Stepwise mutation of a nanobody against a KTSC domain-containing protein

Target, the KTSC domain-containing protein from Gammaproteobacteria: MANSTHGLTDMCIEIYYESDPIMGVNTSYDLNGKRHYDFFSSLYLFNVWASFEFSNSELIEVTNNNYHQLVEQGKI
Starting nanobody (VHH), with residues numbered sequentially along the chain: QVQLQESGGGLVQPGGSLTLSCAASGYISNNGNIGWFRQAPGKENEGVAAIQIGNGITTYADSVKGRFTISRDNAKDTVYLRMNSLKPEDTAIYYCASRRGFGFRRELYEYWGQGTQVTVSS

Predicted complex (target, then binder):
Amino acid sequence: MANSTHGLTDMCIEIYYESDPIMGVNTSYDLNGKRHYDFFSSLYLFNVWASFEFSNSELIEVTNNNYHQLVEQGKI
Amino acid sequence: QVQLQESGGGLVQPGGSLTLSCAASGYISNNGNIGWFRQAPGKENEGVAAIQIGNGITTYADSVKGRFTISRDNAKDTVYLRMNSLKPEDTAIYYCASRRGFGFRRELYEYWGQGTQVTVSS
Repeated sequence: MANSTHGLTDMCIEIYYESDPIMGVNTSYDLNGKRHYDFFSSLYLFNVWASFEFSNSELIEVTNNNYHQLVEQGKI
Repeated sequence: QVQLQESGGGLVQPGGSLTLSCAASGYISNNGNIGWFRQAPGKENEGVAAIQIGNGITTYADSVKGRFTISRDNAKDTVYLRMNSLKPEDTAIYYCASRRGFGFRRELYEYWGQGTQVTVSS
């Protein structure tokens, strides 16, 4: 193993995010049975964070089209 | 169903302070948020502040940062908006609204109150 910290952050997870031009990027994701929330002032910073911390993650934008389904499925 | 009732609006002089209340009834998810929105005459509805119910994380529009504070009384199911250093530009009908999840996109708020008028005038 080249890096134990990197291995902990390589878990495959779904990261849900909602981007707003004024308020920034709000995220949520489940890790180890606990829901986590993070905030980023821009989409650029969010993408940088996700690529370094969760390189195997799926990034899923919350939009008007998928919001209700995601809530019903307990994903957000 | 969630029902929301705003109170605390009124007339105030520039530089003054006012606290709005949002009383909530019905089920509110721990992963939801309550936000404040405002609509001035001839303007579009805009977000002001929001608080996440389960963890207390708060978010503010840039135009009110440092002047407004959102808070929640967990025992009373009431959310407050403390507005300091009020300006004529803050004149609007203020609405509280609730949604699941935490973002601030107006389209995703499911339940809305009736609104309370805030007027900032000398």

All structures and binding effects described here are computed predictions; none were measured.

1. Step 1 tested F102I, in CDR3 of the starting design, and the mutant is expected to be a weaker binder. In the starting model, F102 lay against the target's N26, T27, S28 and Y37. The mutant complex could not be modelled with confidence, so its new contacts are unknown. Isoleucine is greasy but lacks an aromatic ring, which may have mattered beside Y37. The starting design remained the current lead.

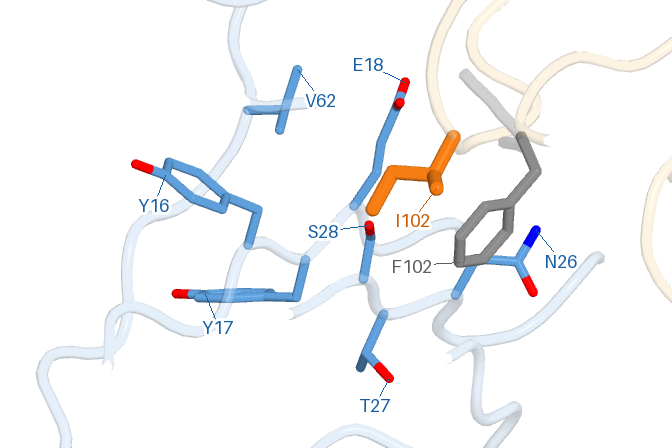
Close-up of F102I, with the old side chain in gray, the new one in orange and target residues including N26, T27 and S28 in blue. These views use one predicted model apiece and draw its polar contacts as dashes; only those that persist from model to model count as bonds in the text.

2. Step 2 tested R99L, also in CDR3, and this mutation is predicted to weaken binding. R99 formed a salt bridge with the target's E18 in the current lead. Leucine carries no charge and cannot make that bond, which probably explains at least part of the loss. The mutant's own pose was too uncertain to show what replaced it. The lead was unchanged.

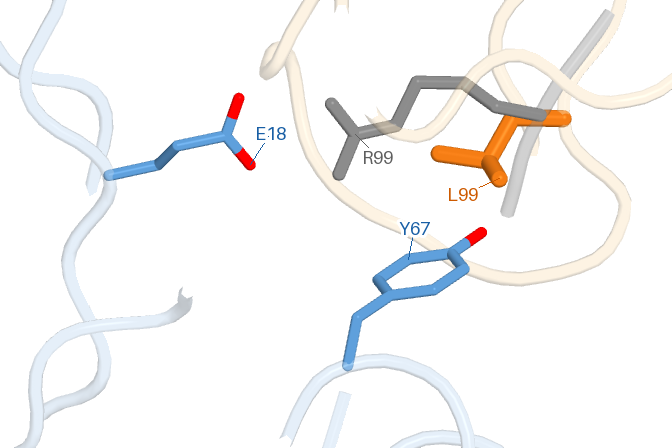
Close-up of R99L, laid onto the earlier design's pose, with target residues E18 and Y67.

3. Step 3 combined Q52R in CDR2 with E107L in CDR3, and the pair is inferior by the score. Q52 had only slight contact with the target's Y37, while E107 rested against N64. No reliable placement emerged for either new side chain. E107L exchanged a charged residue for a greasy one beside polar N64, a plausible mismatch, but the two effects cannot be separated. The current lead stayed in place.

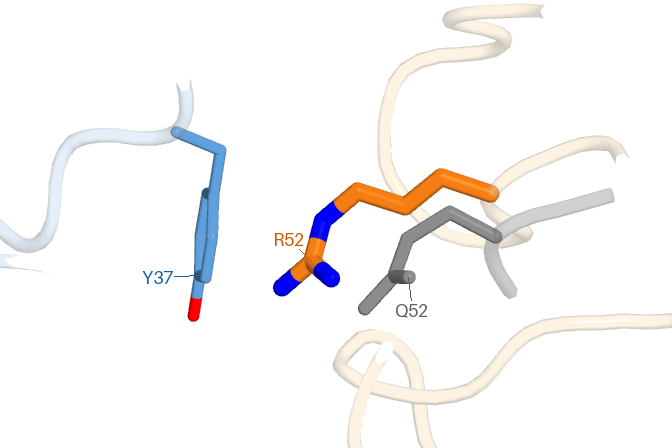
Close-up of Q52R, with target residue Y37.

4. Step 4 brought together N55A in CDR2 and F102Y and R105H in CDR3, and the triple mutant is predicted to bind worse than the current lead. N55 made little contact with Y37, and F102 covered N26, T27, S28 and Y37. R105 did more: its backbone hydrogen-bonded to E18, while its side chain lay against E18 and hydrogen-bonded to the backbone of V62. Histidine is shorter than arginine and often uncharged, so it may have served E18 less well. With three changes and no trustworthy pose, blame cannot be assigned, and none was kept.

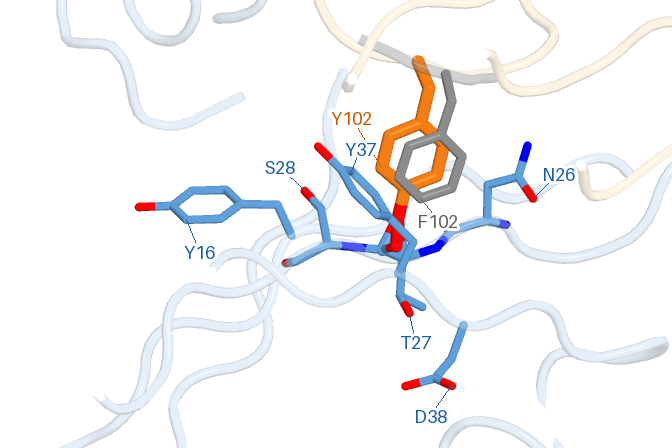
Close-up of F102Y, with target residues including N26, T27, S28 and Y37.

5. Step 5 combined N31E in CDR1, N55Q in CDR2 and L108Y in CDR3, and the modelled interface improved. N31 had hydrogen-bonded to the backbone of the target's I76; E31 only grazed R35, Y37 and I76. Q55 gained a hydrogen bond to the backbone of R35 and lay against Y37. Y108 kept L108's contacts with N64 and Y67, reached E18, and hydrogen-bonded to N64 and to the backbones of T63 and N64. Nearby, Q52 gained a hydrogen bond to Y37. The larger polar side chains at 55 and 108 may have helped, though the share of each mutation is unknown. All three were carried forward in the new lead.

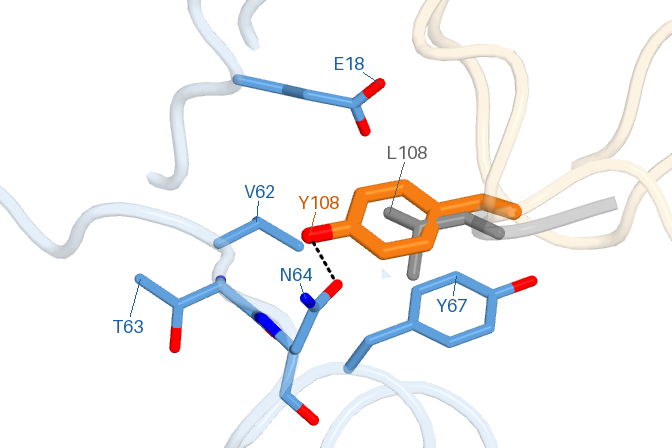
Close-up of L108Y, with target residues E18, V62, T63, N64 and Y67.

6. Step 6 paired F104V with Y108F, both in CDR3, and the double mutant is superior by the score. V104 kept the backbone hydrogen bond to E18 and the contact with M23 that F104 had made, and also touched N26. F108 gave up Y108's side-chain hydrogen bonds but still covered E18, N64 and Y67, added V62 and T63, and gained a backbone hydrogen bond to Y67. Greasy contact may therefore have outweighed the lost polar bonds, although the two mutations were not tested apart here. Both entered the current lead.

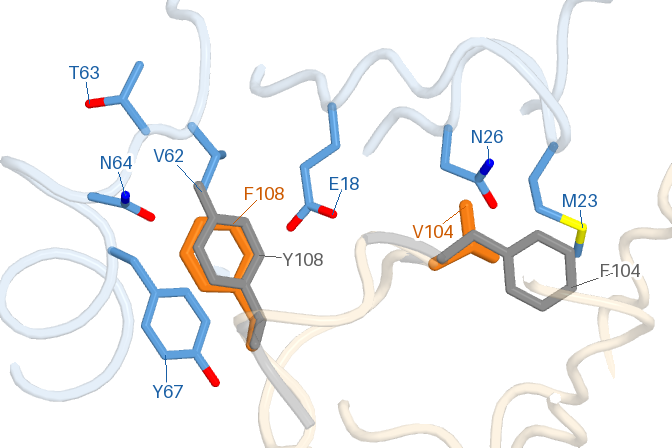
Close-up of Y108F and F104V, with target residues including E18, M23, N26, N64 and Y67.

7. Step 7 changed three neighbouring CDR3 residues, R99S, F102G and G103F, and the result is expected to be a much weaker binder. In the current lead, R99 held its salt bridge with E18, F102 lay against N26 and Y37, and G103 came only lightly near E18 and N26. The set removed a charge and an aromatic ring while adding bulk where there had been none. Any of these could have done harm, and the lack of a dependable pose leaves them unresolved. The lead did not change.

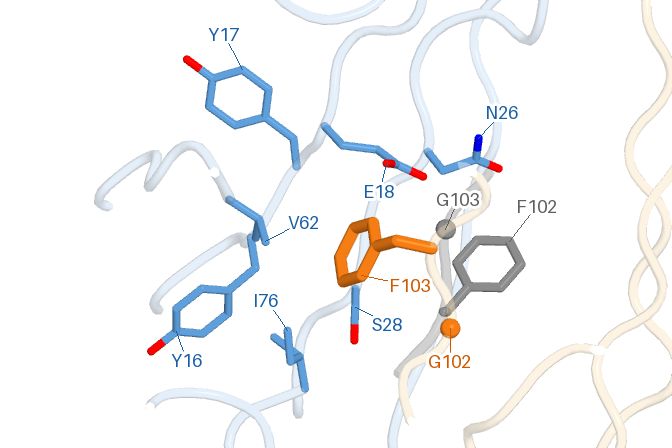
Close-up of G103F and F102G, with target residues including E18, N26, S28 and V62.

8. Step 8 joined N30L in CDR1 to E110L in CDR3, and the pair is predicted to bind worse. N30 and E110 had been marginal, the first near Y37 and the second near Y67. Neither leucine held a lasting contact with the target, so the added greasy surface probably found no partner. F102 and R105 each picked up a contact, with T27 and S19, but F108 lost its backbone hydrogen bond to Y67. The current lead was retained.

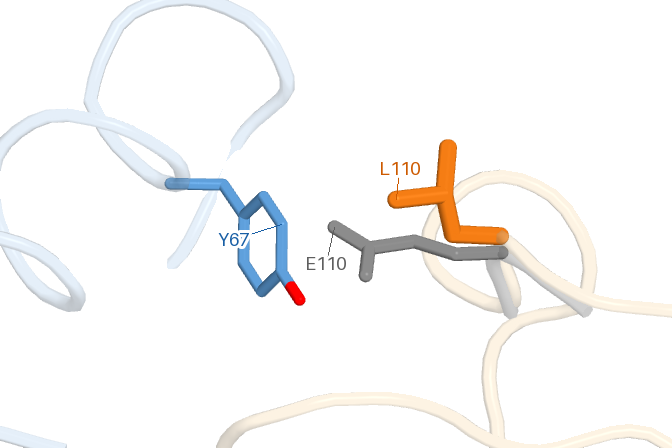
Close-up of E110L, with target residue Y67.

9. Step 9 combined E31M in CDR1 with F102Y and R105E in CDR3, and the modelled interface deteriorated sharply. E31 had skirted R35, Y37 and I76; F102 had covered N26 and Y37; and R105 had lain against E18, with its backbone hydrogen-bonded there. R105E placed a negative charge beside the negative E18, where repulsion is likely. The other two mutations may also have contributed, and the complex was not confidently modelled. None was carried forward.

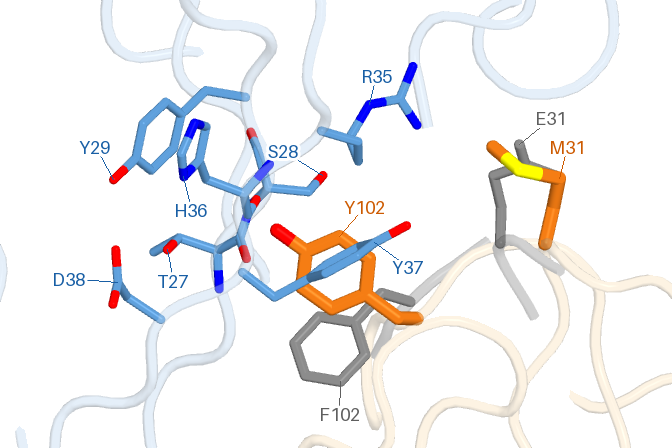
Close-up of F102Y and E31M, laid onto the earlier design's pose, with target residues including R35, Y37 and D38.

10. Step 10 tested G101S in CDR3, and its predicted binding was about level with the current lead. G101 had scarcely met the target's I76, whereas S101 lay against I76 and hydrogen-bonded to Y67. Against that, R100 and F108 lost their backbone hydrogen bonds to Y67, and T59 lost one to N26. These gains and losses may have cancelled out. The mutation was not adopted.

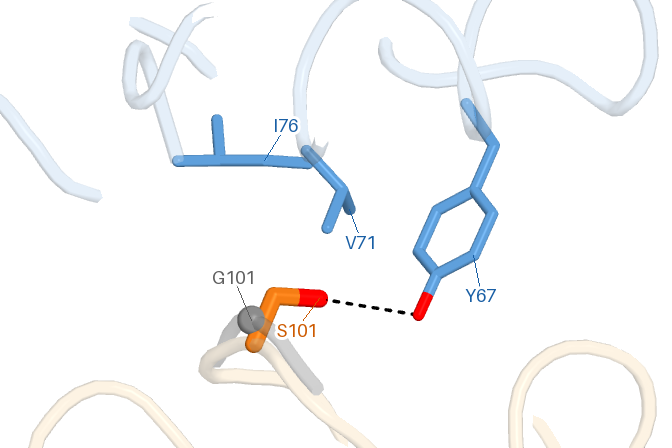
Close-up of G101S, with target residues Y67, V71 and I76.

11. Step 11 placed a larger residue at the same position, G101K, and this mutation is predicted to weaken binding greatly. The glycine it replaced had only a faint contact with I76. Lysine is long and charged, so it may have been hard to fit beside that greasy residue, but no secure pose was available to test the idea. G101 stayed in the lead.

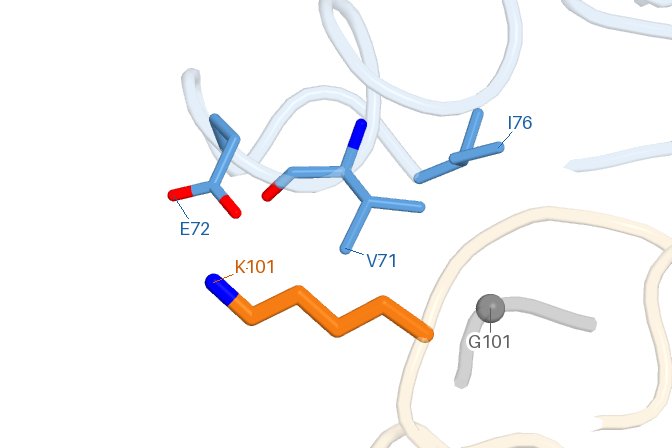
Close-up of G101K, laid onto the earlier design's pose, with target residues V71, E72 and I76.

12. Step 12 tested R105K in CDR3, and the mutant is expected to be a stronger binder. K105 preserved both of R105's links to E18, the backbone hydrogen bond and the side-chain contact. Around it, I57 and F102 moved onto F39 and V104 gained a backbone hydrogen bond to N26, while T59 lost its contacts with M23 and N26. Lysine keeps the positive charge near E18 in a slimmer side chain, which may have eased this rearrangement. R105K joined the current lead.

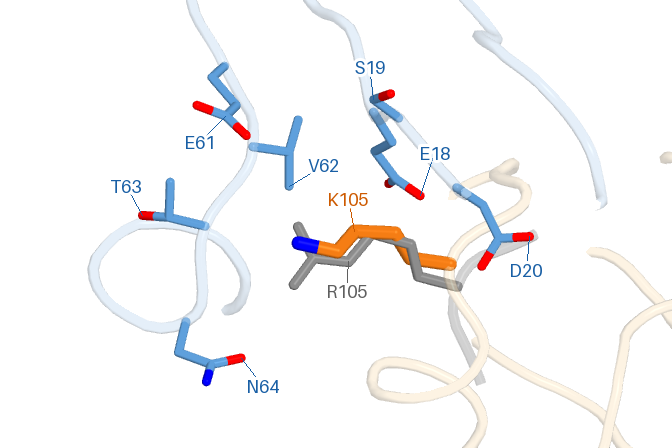
Close-up of R105K, with target residues including E18, S19, D20 and E61.

13. Step 13 tested F108Y, returning tyrosine to CDR3 position 108, and it is far inferior by the score. Y108 kept every target contact of F108 and added side-chain hydrogen bonds to N64 and to the backbones of T63 and N64. Elsewhere, however, I57 and F102 came off F39, and V104 lost its backbone hydrogen bond to N26. The extra hydroxyl may be costly to bury in this greasy contact, but the contacts alone do not account for so large a drop. F108 was retained.

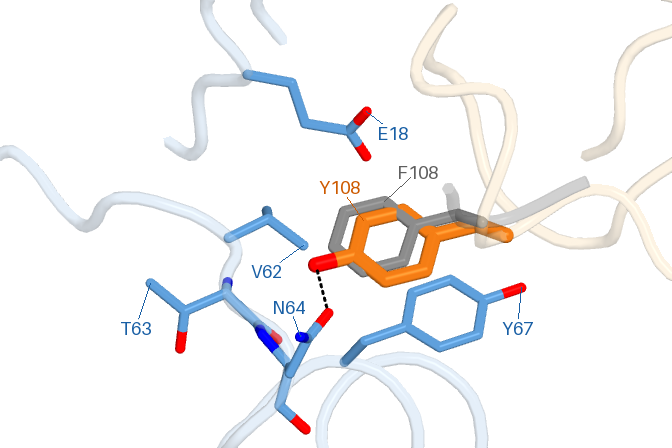
Close-up of F108Y, with target residues E18, V62, T63, N64 and Y67.

14. Step 14 combined Q52W in CDR2 with R99Y in CDR3, and the double mutant is predicted to bind much worse. In the current lead, Q52 both hydrogen-bonded to Y37 and lay against it, and R99 held the salt bridge with E18. Tyrosine cannot replace that charge pairing, a likely part of the loss. The tryptophan's share is unknown, since no convincing pose was obtained. Both original residues stayed.

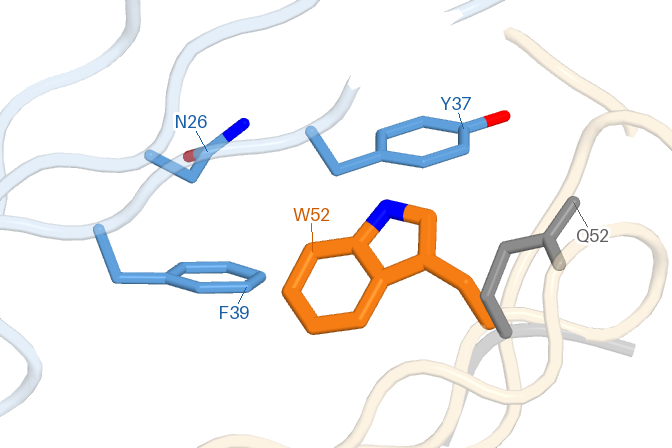
Close-up of Q52W, laid onto the earlier design's pose, with target residues N26, Y37 and F39.

15. Step 15 joined R100T and F102H, both in CDR3, and the modelled interface deteriorated. R100 had a salt bridge with E72, a hydrogen bond to H68, a backbone hydrogen bond to Y67 and contact with V71; T100 kept only V71. H102 still met Y37 but lost F39. The smaller, uncharged threonine and the more polar histidine both offered less to this surface, which may explain the decline, in unknown proportions. The lead was left as it was.

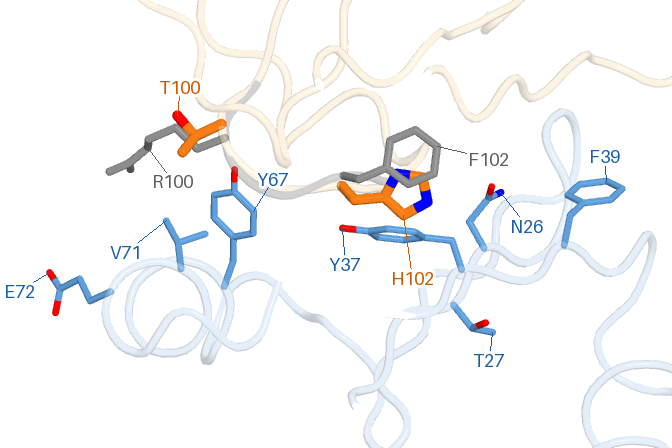
Close-up of F102H and R100T, with target residues including Y37, F39, Y67, V71 and E72.

16. Step 16 tested T59Q in CDR2, and it is expected to be a far weaker binder. Q59 stayed against F39, as T59 had been, and gained a hydrogen bond to N26. Yet I57 and F102 both lost F39, and E46 lost I22. The longer side chain may have crowded its neighbours off this greasy patch. T59 was kept.

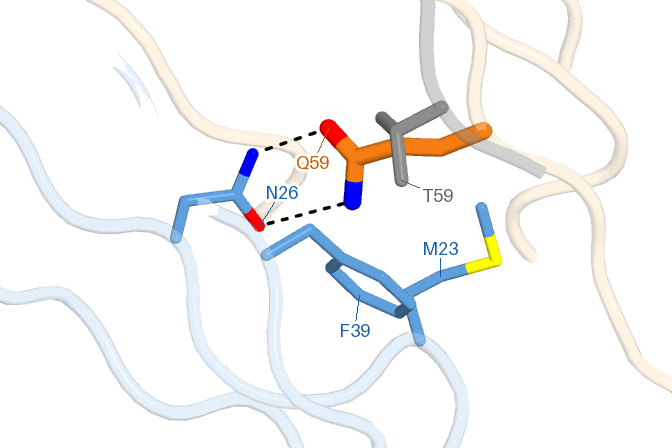
Close-up of T59Q, with target residues M23, N26 and F39.

17. Step 17 tested F108M in CDR3, and the mutation is predicted to weaken binding. M108 still covered V62, T63 and Y67 and gained a backbone hydrogen bond to Y67, but it no longer touched E18 or N64. I57 and F102 also left F39. Methionine is greasy but has no ring, so it may fill this site less completely than phenylalanine. The current lead kept F108.

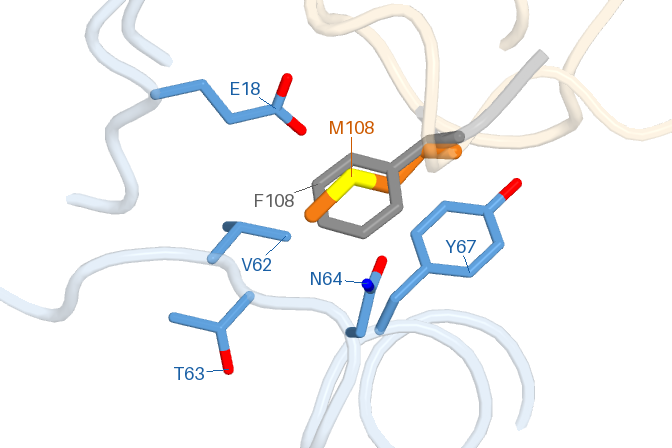
Close-up of F108M, with target residues E18, V62, T63, N64 and Y67.

18. Step 18 tested R100K in CDR3, and the mutant is predicted to bind better. K100 retained the backbone hydrogen bond to Y67 and the contact with V71, but lost R100's hydrogen bond to H68 and salt bridge with E72. The contacts therefore do not explain the gain; one possibility is that those polar bonds contributed little overall. R100K was carried into the lead.

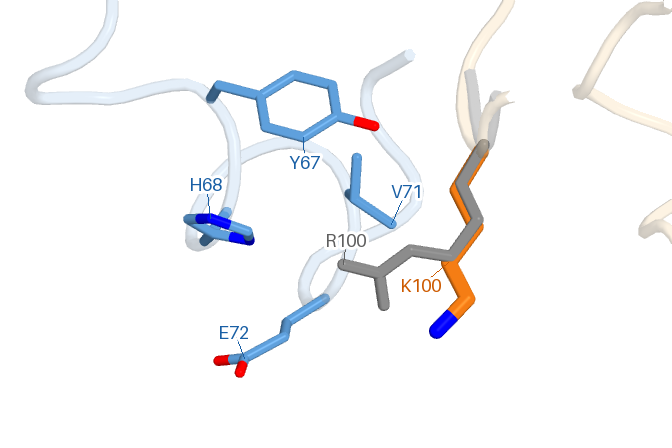
Close-up of R100K, with target residues Y67, H68, V71 and E72.

The last lead was the best design overall, and it is predicted to bind far better than the starting nanobody. It carries N31E, N55Q, R100K, F104V, R105K and L108F.

Final design: QVQLQESGGGLVQPGGSLTLSCAASGYISNEGNIGWFRQAPGKENEGVAAIQIGQGITTYADSVKGRFTISRDNAKDTVYLRMNSLKPEDTAIYYCASRKGFGVKREFYEYWGQGTQVTVSS

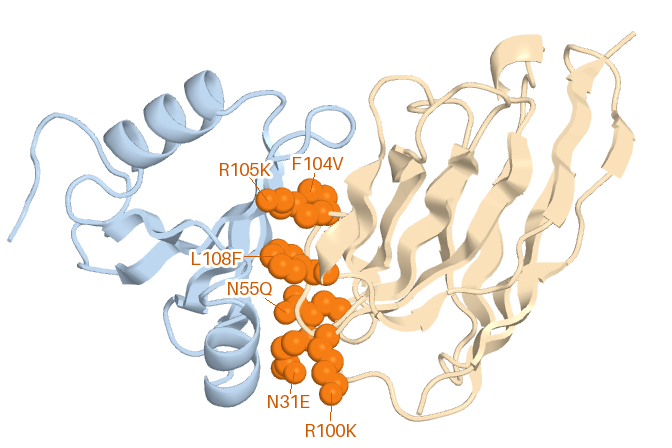
The whole final complex, with the target in pale blue, the binder in pale orange and the side chains that differ from the start as orange spheres.

The predictions favor a binder that meets this target mainly through CDR3, with support from CDR2. Position 108 wants phenylalanine, lying across E18, V62, T63, N64 and Y67: tyrosine and methionine each scored worse when tested alone in the later lead. Position 102 also favors phenylalanine, against Y37 and F39. Isoleucine alone was worse there, while tyrosine, glycine and histidine failed only in combinations.

Near E18, positive charge is favored. R99 supplies a salt bridge, and its loss to leucine was unfavorable by itself. Position 105 prefers lysine to arginine, and the sets containing histidine or glutamate there did worse. Lysine is also favored at 100, beside Y67 and V71, even though it makes fewer polar contacts than arginine.

In CDR2, Q52 and Q55 offer polar contacts to Y37 and R35, I57 covers Y37 and F39, and T59 should stay small. V104 suits the space by M23 and N26, though its benefit, like that of Q55 and E31, was seen only alongside other mutations.

What to avoid is bulk at G101, where serine was neutral and lysine strongly unfavorable, and probably at G103. Extra hydrogen bonds are not a reliable guide either: F108Y and T59Q both gained them and were still predicted to bind much worse.